# Side-chain changes in a nanobody against a GNAT family N-acetyltransferase

The target is a bacterial GNAT family N-acetyltransferase; the sequence shown may be one domain of it. Enzymes of this family transfer an acetyl group from acetyl-CoA to an acceptor molecule. The binder is a nanobody of 112 residues. Both chains are numbered sequentially from their first residue, so the nanobody numbers do not follow an antibody scheme.

Target sequence: MEEDVVRRVFGGQVCLVVRMMPDERRIALEEAVALWRRSVKATHAFLTEEDIDSLVPSVMAGWLGVPELWSVRDAAGTMQAFMGIGGEMLEMLFVDPGWRGRGIGRALVELATGCRGVVRVDVNEQNPQAAGFYERMGFCVTGRSETDGEGRPFPLLHMVWCPGRFGAG

Starting nanobody sequence: EVQLVESGGGLVQAGGSLRLSCVASGITLINNILAWYRQPPGNERDWVATIYEDITLYADSVKGRFTVSRDNAKNTLYLQMNSLEPEDTATYYCWDATSNIWGQGTLVTVSS

Backbone model:
Amino acid sequence: MEEDVVRRVFGGQVCLVVRMMPDERRIALEEAVALWRRSVKATHAFLTEEDIDSLVPSVMAGWLGVPELWSVRDAAGTMQAFMGIGGEMLEMLFVDPGWRGRGIGRALVELATGCRGVVRVDVNEQNPQAAGFYERMGFCVTGRSETDGEGRPFPLLHMVWCPGRFGAG
Amino acid sequence: EVQLVESGGGLVQAGGSLRLSCVASGITLINNILAWYRQPPGNERDWVATIYEDITLYADSVKGRFTVSRDNAKNTLYLQMNSLEPEDTATYYCWDATSNIWGQGTLVTVSS
């Protein structure tokens, strides 16, 4: 059985990396939406407040319904990151802006690709920091869409993790 | 077939009230994430309110004036709109975000 709770150190603090059960998702829903809002505001300057607000129901649906969900809580018990996985797709990854640069995002993506079978992620073309992050994690751009999943004019880059490129030739 | 059908829109004077209904058929709304959006004439669609279980969230522009609720027995989502302003004029849509099903919309016109 894989561990549902793992202790990891980020920025000198012991944090809990937790695979979220459905009841836990319901309890933490408002906290997760607040974290998402802060993260998107900090990383998606191309979105207005109205654009961000319009995504609230979609984020709630993803948080509650994604097949596999992981969170990271600091020593005080506060959620500082979460990651949603749908089969081979990394559906969501959000880190609190004050906790960026501590290796949380990398640790979650390594868990996703190395342990959970993730091979794909979509990222907004207008968020080059995110695209760069996934490229450093071994993802490559393979395609582009003119609109996001809501049909809004925010293009997406489609990225694939390419482990065979480095190992098999 | 699966449908969400909005009703209750119409012409109302500023300061007035309306109650919108969204009735589902072919799906159940129980335990789903339900939302109201609106599209003002010539503008993009804006989020209005969301309800999930006992959690409600509102756009700042409607907070304190609008109330979202649901009746699981009637498979119906409601939007109570009070203290209406001309800026509230829009086509109002319900959305079941869990099933990704939209209604066809109901027009609300608020006259000064």
């Amino acid at each position: 059985m894989e561990e549902d709770v793992v202790r990891r150190v980020f920025g000198g603090q012991v944090c809990l990396v937790v695979r979220m059960m459905p009841d836990e998702r319901r309890i933490a829903l408002e906290e997760a939406v607040a974290l998402w809002r802060r993260s998107v505001k900090a990383t998606h300057a191309f979105l207005t407040e109205e654009d961000i607000d319009s995504l609230v129901p979609s984020v709630m649906a993803g948080w509650l319904g994604v097949p596999e969900l992981w969170s990271v809580r600091d020593a005080a018990g506060t959620m500082q990151a979460f990651m949603g996985i749908g089969g081979e797709m990394l559906e969501m990854l959000f880190v609190d802006p004050g906790w960026r640069g501590r290796g949380i995002g990398r640790a979650l993506v390594e868990l996703a690709t190395g342990c959970r079978g993730v091979v794909r992620v979509d990222v907004n073309e207008q968020n080059p920091q995110a695209a760069g992050f996934y490229e450093r994690m071994g993802f490559c751009v393979t395609g582009r869409s003119e609109t996001d999943g809501e049909g809004r004019p925010f293009p997406l880059l489609h990225m694939v993790w390419c482990p065979g490129r480095f190992g098999a030739g | 077939e699966v449908q969400l059908v909005e009703s209750g829109g119409g012409l109302v004077q500023a300061g007035g009230s309306l109650r919108l209904s969204c009735v589902a058929s072919g799906i159940t709304l129980i335990n789903n994430i339900l939302a109201w959006y609106r599209q003002p004439p010539g503008n993009e669609r804006d989020w209005v309110a969301t309800i999930y279980e006992d959690i409600t969230l509102y756009a700042d522009s409607v907070k304190g004036r609008f109330t979202v609720s649901r009746d699981n027995a009637k498979n119906t989502l409601y939007l109570q709109m009070n203290s209406l302003e001309p800026e509230d004029t829009a086509t109002y849509y319900c959305w079941d975000a869990t099933s990704n099903i939209w209604g066809q919309g109901t027009l609300v016109t608020v006259s000064s």

## The site and the starting interface

All structures here are computed models, and the direction of each change in binding is likewise a computational prediction that no measurement has confirmed.

The modelled site is largely helical. Its nonpolar part comprises target residues Leu29, Val33, Val56, Pro57, Met60, Ala61 and Leu64. Around it lie charged residues: Arg26 is basic, while Glu30, Glu50, Asp51 and Asp53 are acidic.

In the starting nanobody, Ile33 in CDR1 lies against Pro57, Met60, Ala61 and Leu64, and Ala35 touches Pro57. In CDR2, Thr50 and Leu57 both contact Met60, Tyr52 covers Arg26, Leu29 and Leu64, Ile55 touches Glu30, and Glu53 forms a salt bridge with Arg26. Trp95 and Ala97 in CDR3 meet Pro57. From the framework, the Tyr37 side chain hydrogen-bonds to the backbone of Ser54, and Trp47 lies over Asp53, Ser54, Val56 and Pro57. Asp46 sits near Glu50, a pairing of like charges.

Each candidate below is compared with the baseline, meaning the best design up to that point.

## Mutations in sequence

### L57M

The first candidate carries L57M in CDR2, and its modelled interface improves. Leu57 touches only Met60 of the target, whereas Met57 reaches Glu30 and Val33 as well. The longer, still nonpolar side chain probably accounts for the wider contact. This candidate becomes the baseline.

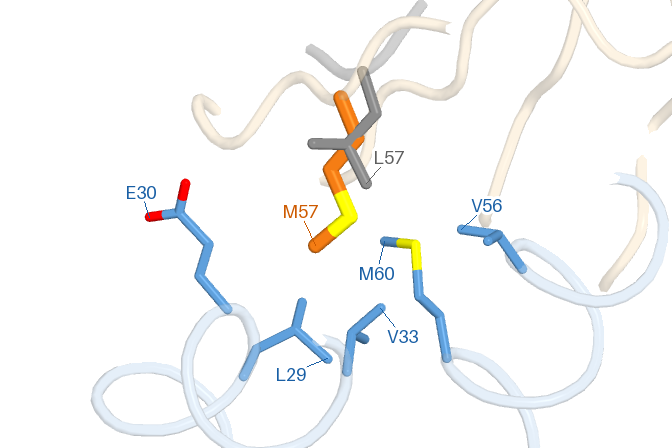
Close-up of L57M, with the old side chain in gray, the new one in orange and target residues Leu29, Glu30, Val33, Val56 and Met60 in blue. These views use one predicted model apiece and draw its polar contacts as dashes; a bond that most other predictions lack is treated as absent in the text.

### T50A and T98N

The next candidate combines T50A in CDR2 with T98N in CDR3, and is predicted to improve binding. Residue 50 touches Met60 before and after the change, and residue 98 has no lasting contact with the target in either form. The contacts therefore do not explain the gain, nor can it be assigned to either mutation. Both are carried forward.

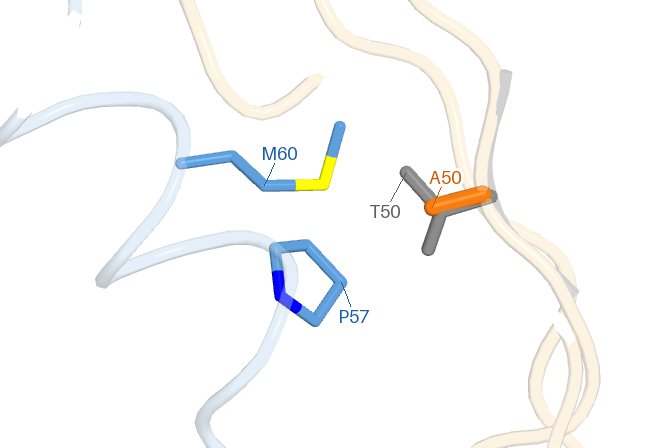
Close-up of T50A, with target residues Pro57 and Met60.

### A35W and Y52I

A35W in CDR1 is paired here with Y52I in CDR2, and the pair is predicted to impair binding severely. In the baseline, Ala35 sits against Pro57, and Tyr52 against Leu29 and Leu64. The model finds no reliable placement for the variant, so its new contacts cannot be read. Tryptophan is far bulkier than alanine, which may be part of the problem, but the two changes are not separated. The baseline stays as it was.

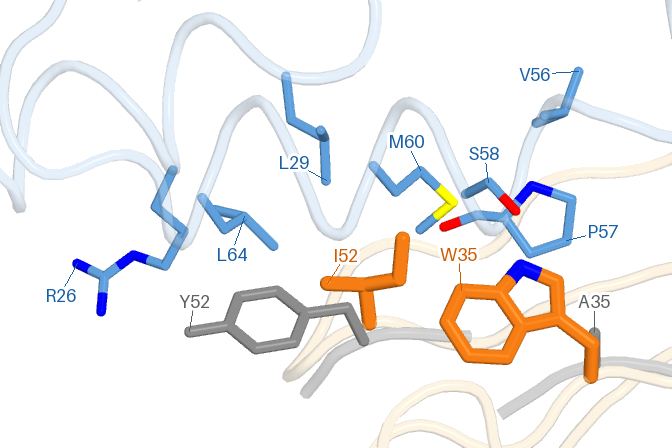
Close-up of Y52I and A35W, with the variant laid onto the earlier design's pose and target residues including Arg26, Leu29, Pro57, Met60 and Leu64.

### I33F and Y52R

With I33F in CDR1 and Y52R in CDR2, predicted affinity is much lower. Ile33 touches Met60, Ala61 and Leu64 in the baseline, while Tyr52 again covers Leu29 and Leu64. Once more the variant has no dependable modelled pose. Arginine puts a positive charge where tyrosine met two leucines, a plausible handicap, though the larger Phe33 could equally be responsible. Neither mutation is kept.

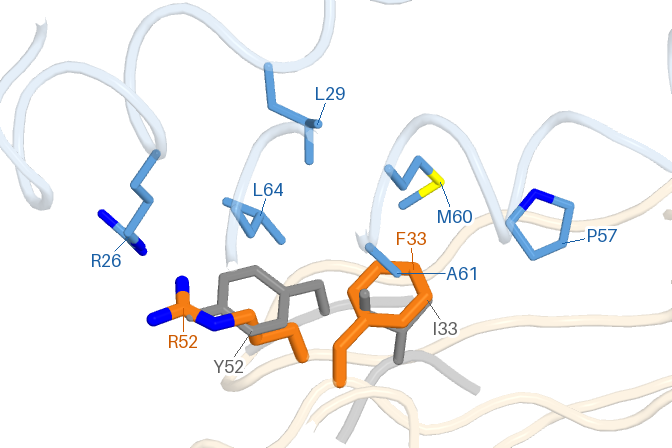
Close-up of I33F and Y52R, with target residues Arg26, Leu29, Pro57, Met60, Ala61 and Leu64.

### W95V

W95V, in CDR3, is predicted to stabilize the complex. Trp95 touches Pro57 in the baseline; Val95 makes no lasting contact, and neighbouring Ala97 now meets Pro57 instead. A large aromatic ring thus seems unnecessary at position 95, perhaps because the smaller valine leaves room for Ala97. The mutation enters the baseline.

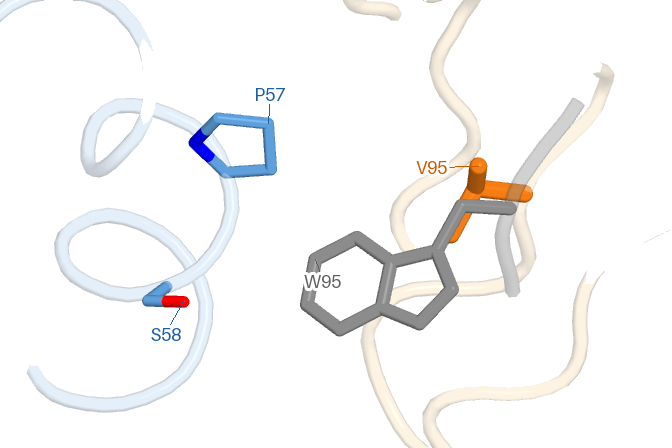
Close-up of W95V, with target residues Pro57 and Ser58.

### S99N

For S99N, also in CDR3, predicted affinity is essentially unchanged. Neither Ser99 nor Asn99 has a lasting contact with the target, which fits the neutral result: one small polar residue replaces another away from the interface. The baseline keeps Ser99.

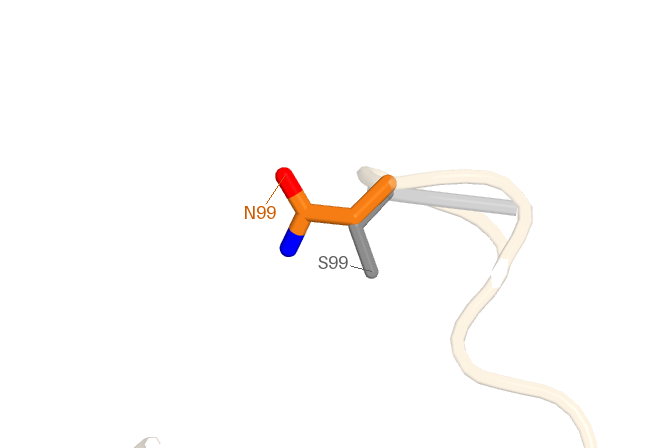
Close-up of S99N, where no target residue is close enough to be drawn.

### I33L and I55N

I33L in CDR1 and I55N in CDR2 are combined in this candidate, whose modelled interface deteriorates sharply. Ile33 spans Pro57, Met60, Ala61 and Leu64, but Leu33 keeps only Met60 and Ala61. Ile55 touches Arg26, Leu29 and Glu30, but Asn55 keeps only Leu29. Elsewhere, Asp54 loses its salt bridge with Arg26, Tyr37 loses its contact with Ser54, Ala97 leaves Pro57, and Asp46 comes close to the like-charged Glu50. Polar asparagine is probably a poor match for Leu29, but the pair does not show how much each change costs. The baseline is retained.

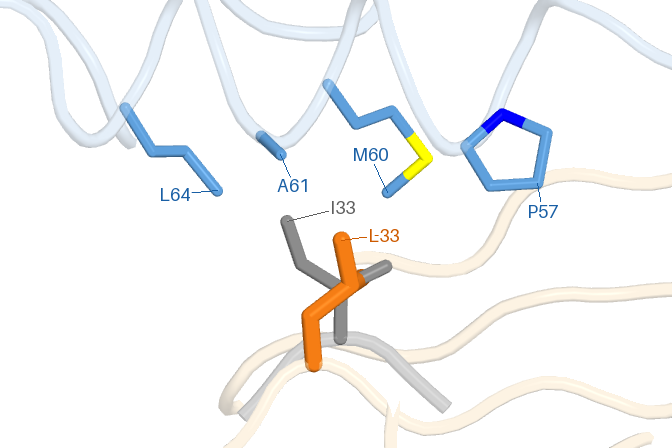
Close-up of I33L, with target residues Pro57, Met60, Ala61 and Leu64.

### I55F

Alone at position 55, I55F is predicted to destabilize the complex strongly. Phe55 still touches Leu29 and Glu30 and adds Met60, yet it gives up Arg26. Tyr52 shifts onto Arg26, and the salt bridge between Asp54 and Arg26 disappears. The ring's greater bulk may disturb this neighbourhood, so that an extra nonpolar contact does not compensate. Ile55 remains.

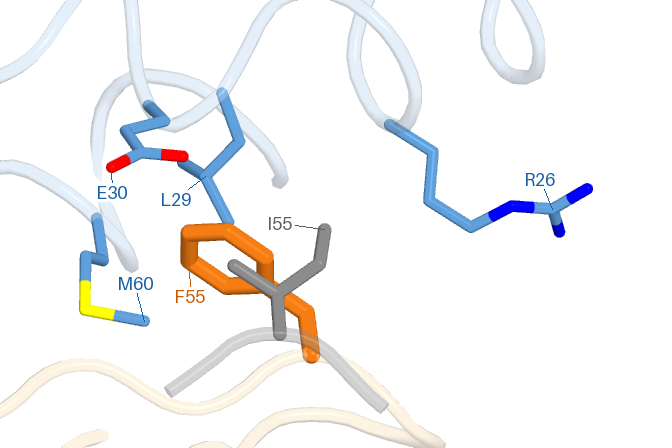
Close-up of I55F, with target residues Arg26, Leu29, Glu30 and Met60.

### M57L

M57L returns position 57 to its original residue, and the modelled interaction is about as strong as before. Met57 touches Leu29, Glu30, Val33 and Met60; Leu57 keeps all but Leu29. Both side chains are nonpolar and similar in size, which may be why little changes. Methionine's earlier advantage is not reproduced in this sequence background, so the preference for it is uncertain. Met57 stays in the baseline.

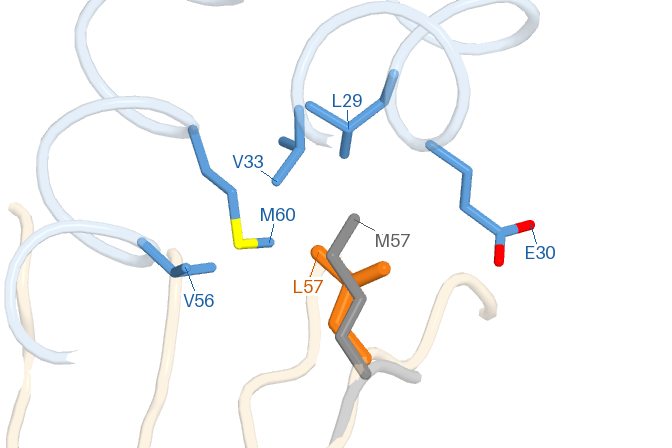
Close-up of M57L, with target residues Leu29, Glu30, Val33, Val56 and Met60.

### I33Y

With I33Y in CDR1, predicted affinity falls steeply. Ile33 touches Pro57, Met60, Ala61 and Leu64, whereas the tyrosine variant cannot be placed with confidence. Tyrosine brings both a larger ring and a polar hydroxyl to a nonpolar contact, and either could be unfavourable. The baseline does not change.

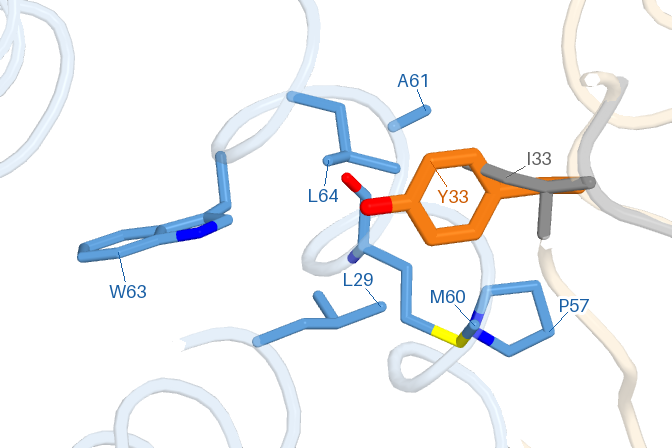
Close-up of I33Y, with the variant laid onto the earlier design's pose and target residues including Leu29, Pro57, Met60, Ala61 and Leu64.

### I33V

I33V makes the modelled interaction stronger. Val33 holds on to Pro57, Met60 and Ala61 and gives up only Leu64. The smaller side chain remains nonpolar, and presumably fits this surface more comfortably than isoleucine. Val33 joins the baseline.

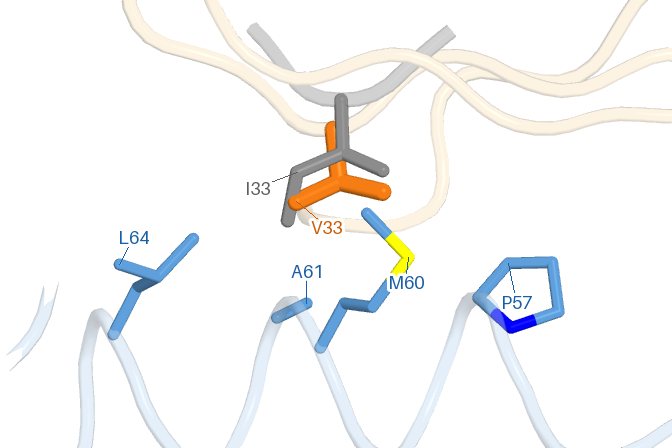
Close-up of I33V, with target residues Pro57, Met60, Ala61 and Leu64.

### V33D

V33D keeps the side chain short but makes it acidic, and is predicted to impair binding greatly. Val33 rests on Pro57, Met60 and Ala61; with Asp33, no trustworthy pose emerges. A negative charge is likely ill suited to these nonpolar neighbours. Val33 is retained.

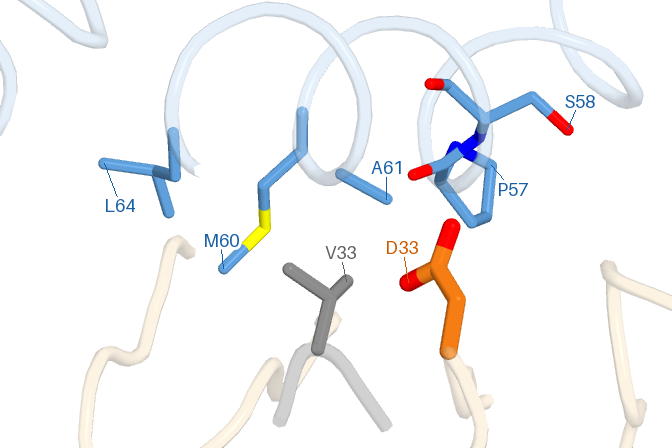
Close-up of V33D, with target residues Pro57, Ser58, Met60, Ala61 and Leu64.

### Y52K

Y52K, in CDR2, lowers predicted affinity, a clear loss though not among the largest. Tyr52 touches Leu29 and Leu64, while Lys52 keeps only Leu64. Ile55 moves from Leu29 and Glu30 towards Met60 and Leu64, and Ala50 exchanges Met60 for Pro57. A charged chain probably replaces the aromatic ring poorly beside the two leucines. Tyr52 remains in place.

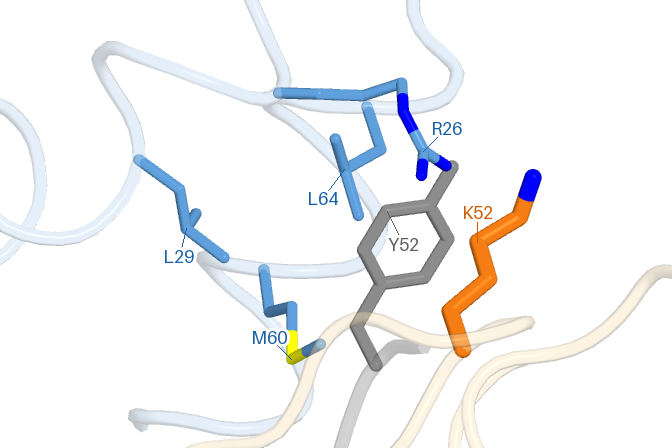
Close-up of Y52K, with target residues Arg26, Leu29, Met60 and Leu64.

### A35Y

A35Y, in CDR1, causes the modelled interface to deteriorate markedly. Tyr35 still touches Pro57, as Ala35 does, but Tyr37 loses its own contact with that proline. The much larger side chain may crowd its neighbours. Ala35 is kept.

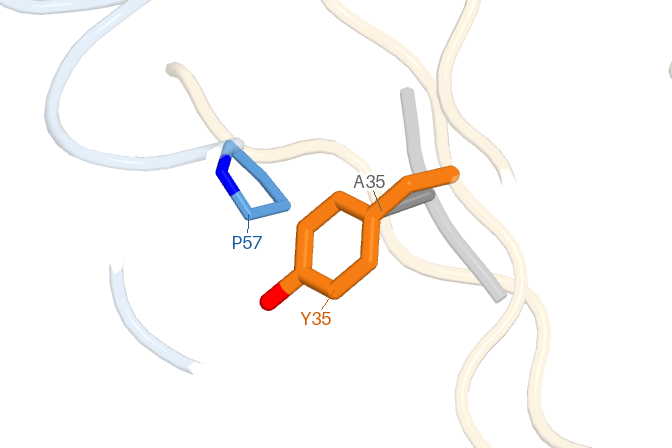
Close-up of A35Y, with target residue Pro57.

### A35V and A97L

This candidate enlarges two alanines, through A35V in CDR1 and A97L in CDR3, and is predicted to destabilize the complex substantially. Both new residues still touch Pro57. However, Val33 loses Pro57 and Met60, and Tyr37 loses its hydrogen bond to the Ser54 backbone; the Trp47 side chain gains one to the Asp53 backbone. Added bulk around Pro57 may underlie these shifts, but the pair does not reveal which mutation matters more. The baseline is unchanged.

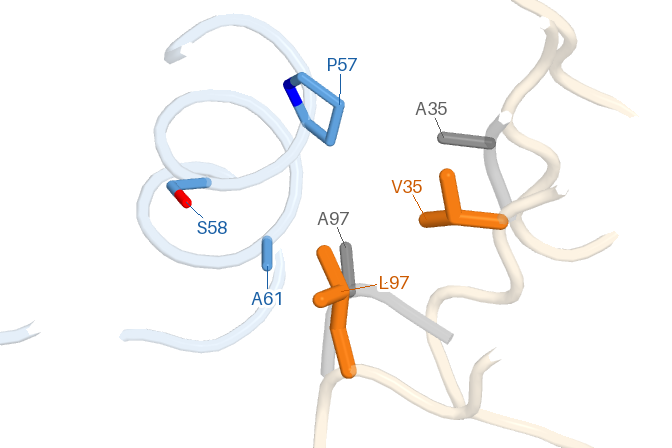
Close-up of A97L and A35V, with target residues Pro57, Ser58 and Ala61.

### V33L

V33L, tested on its own, makes the modelled interaction far weaker. Leu33 touches the same Pro57, Met60 and Ala61 as Val33, and the only recorded loss is Ala97's contact with Pro57. So small a difference hardly explains so large a drop. Size alone is not an answer either, since the equally large isoleucine was accommodated earlier. Val33 stays.

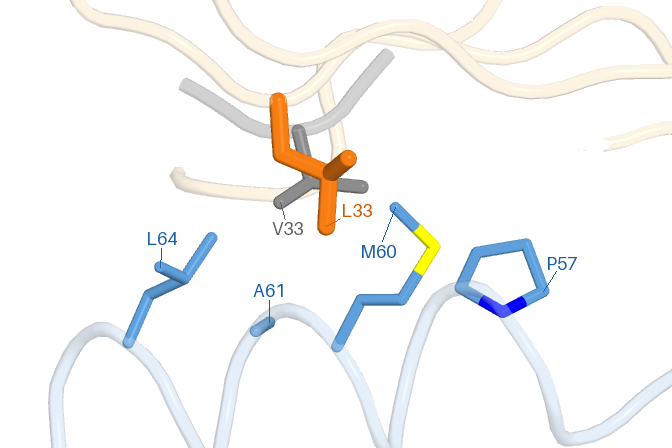
Close-up of V33L, with target residues Pro57, Met60, Ala61 and Leu64.

### A50V and Y52G

A50V and Y52G, both in CDR2, together bring a steep fall in predicted affinity. Val50 touches Pro57 as well as Met60, but Gly52 gives up Leu29 and Leu64 for a marginal contact with Met60. Val33 loses Pro57, Ile55 loses Glu30 and Met57 loses Met60, while Asp46 comes near the like-charged Asp53. Trp47 gains a side-chain hydrogen bond to the Asp53 backbone. Glycine's lack of a side chain plausibly accounts for the contacts missing at position 52, although the effect of A50V is not isolated. Neither mutation is adopted.

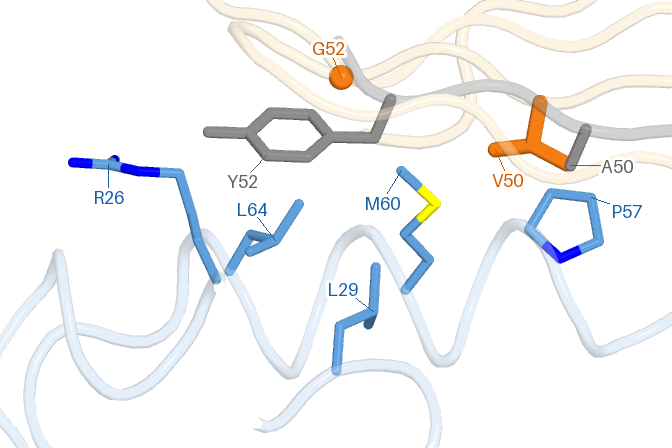
Close-up of Y52G and A50V, with target residues Arg26, Leu29, Pro57, Met60 and Leu64.

## The resulting design

The best design overall is the I33V candidate, which carries I33V, T50A, L57M, W95V and T98N relative to the start. Its predicted affinity is much higher than that of the starting nanobody, and its modelled interface is confident.

Final nanobody sequence: EVQLVESGGGLVQAGGSLRLSCVASGITLINNVLAWYRQPPGNERDWVAAIYEDITMYADSVKGRFTVSRDNAKNTLYLQMNSLEPEDTATYYCVDANSNIWGQGTLVTVSS

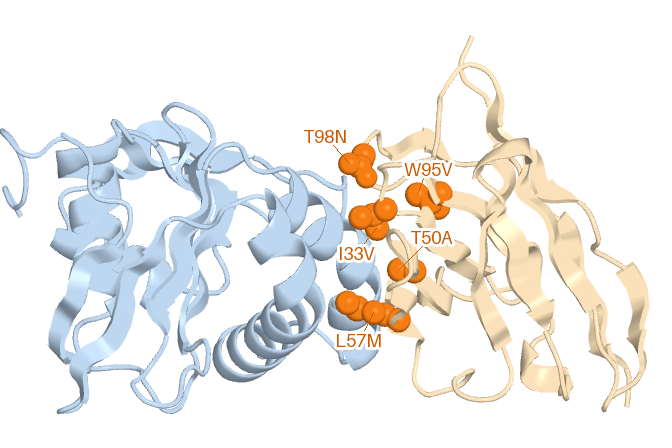
The whole final complex, with the target in pale blue, the binder in pale orange and the side chains that differ from the start as orange spheres.

## What this target wants from a binder

The predictions favor a compact, nonpolar centre. At position 33, valine serves best against Pro57, Met60 and Ala61, and isoleucine is acceptable; leucine, tyrosine and aspartate each fare much worse alone. Position 35 favors alanine against Pro57: tyrosine alone is strongly unfavourable, and the larger valine and tryptophan appear only in failing pairs. Position 97 also holds alanine, though leucine there was never tested separately.

Around this centre, the nanobody needs broader contacts. Tyr52 covers Leu29 and Leu64, and lysine is a poorer substitute; isoleucine, arginine and glycine occur only in unfavourable combinations. Ile55 bridges Arg26, Leu29 and Glu30, where phenylalanine is costly and asparagine is doubtful. Position 57 wants a medium-sized nonpolar side chain, with methionine favored only tentatively over leucine. Ala50 suits Met60, but its own contribution remains unresolved. Position 95 does not need tryptophan.

Charge matters at the edge. In the final model, Glu53 and Asp54 both form salt bridges with Arg26, and keeping acidic residues there seems sensible, although neither was mutated. The opposite caution applies beside Glu50, Asp51 and Asp53: the nanobody's Glu44 still lies near Asp51, so further negative charge is best avoided there. Tyr37 and Trp47 complete the modelled interface from the framework and, being untested, are most safely left alone.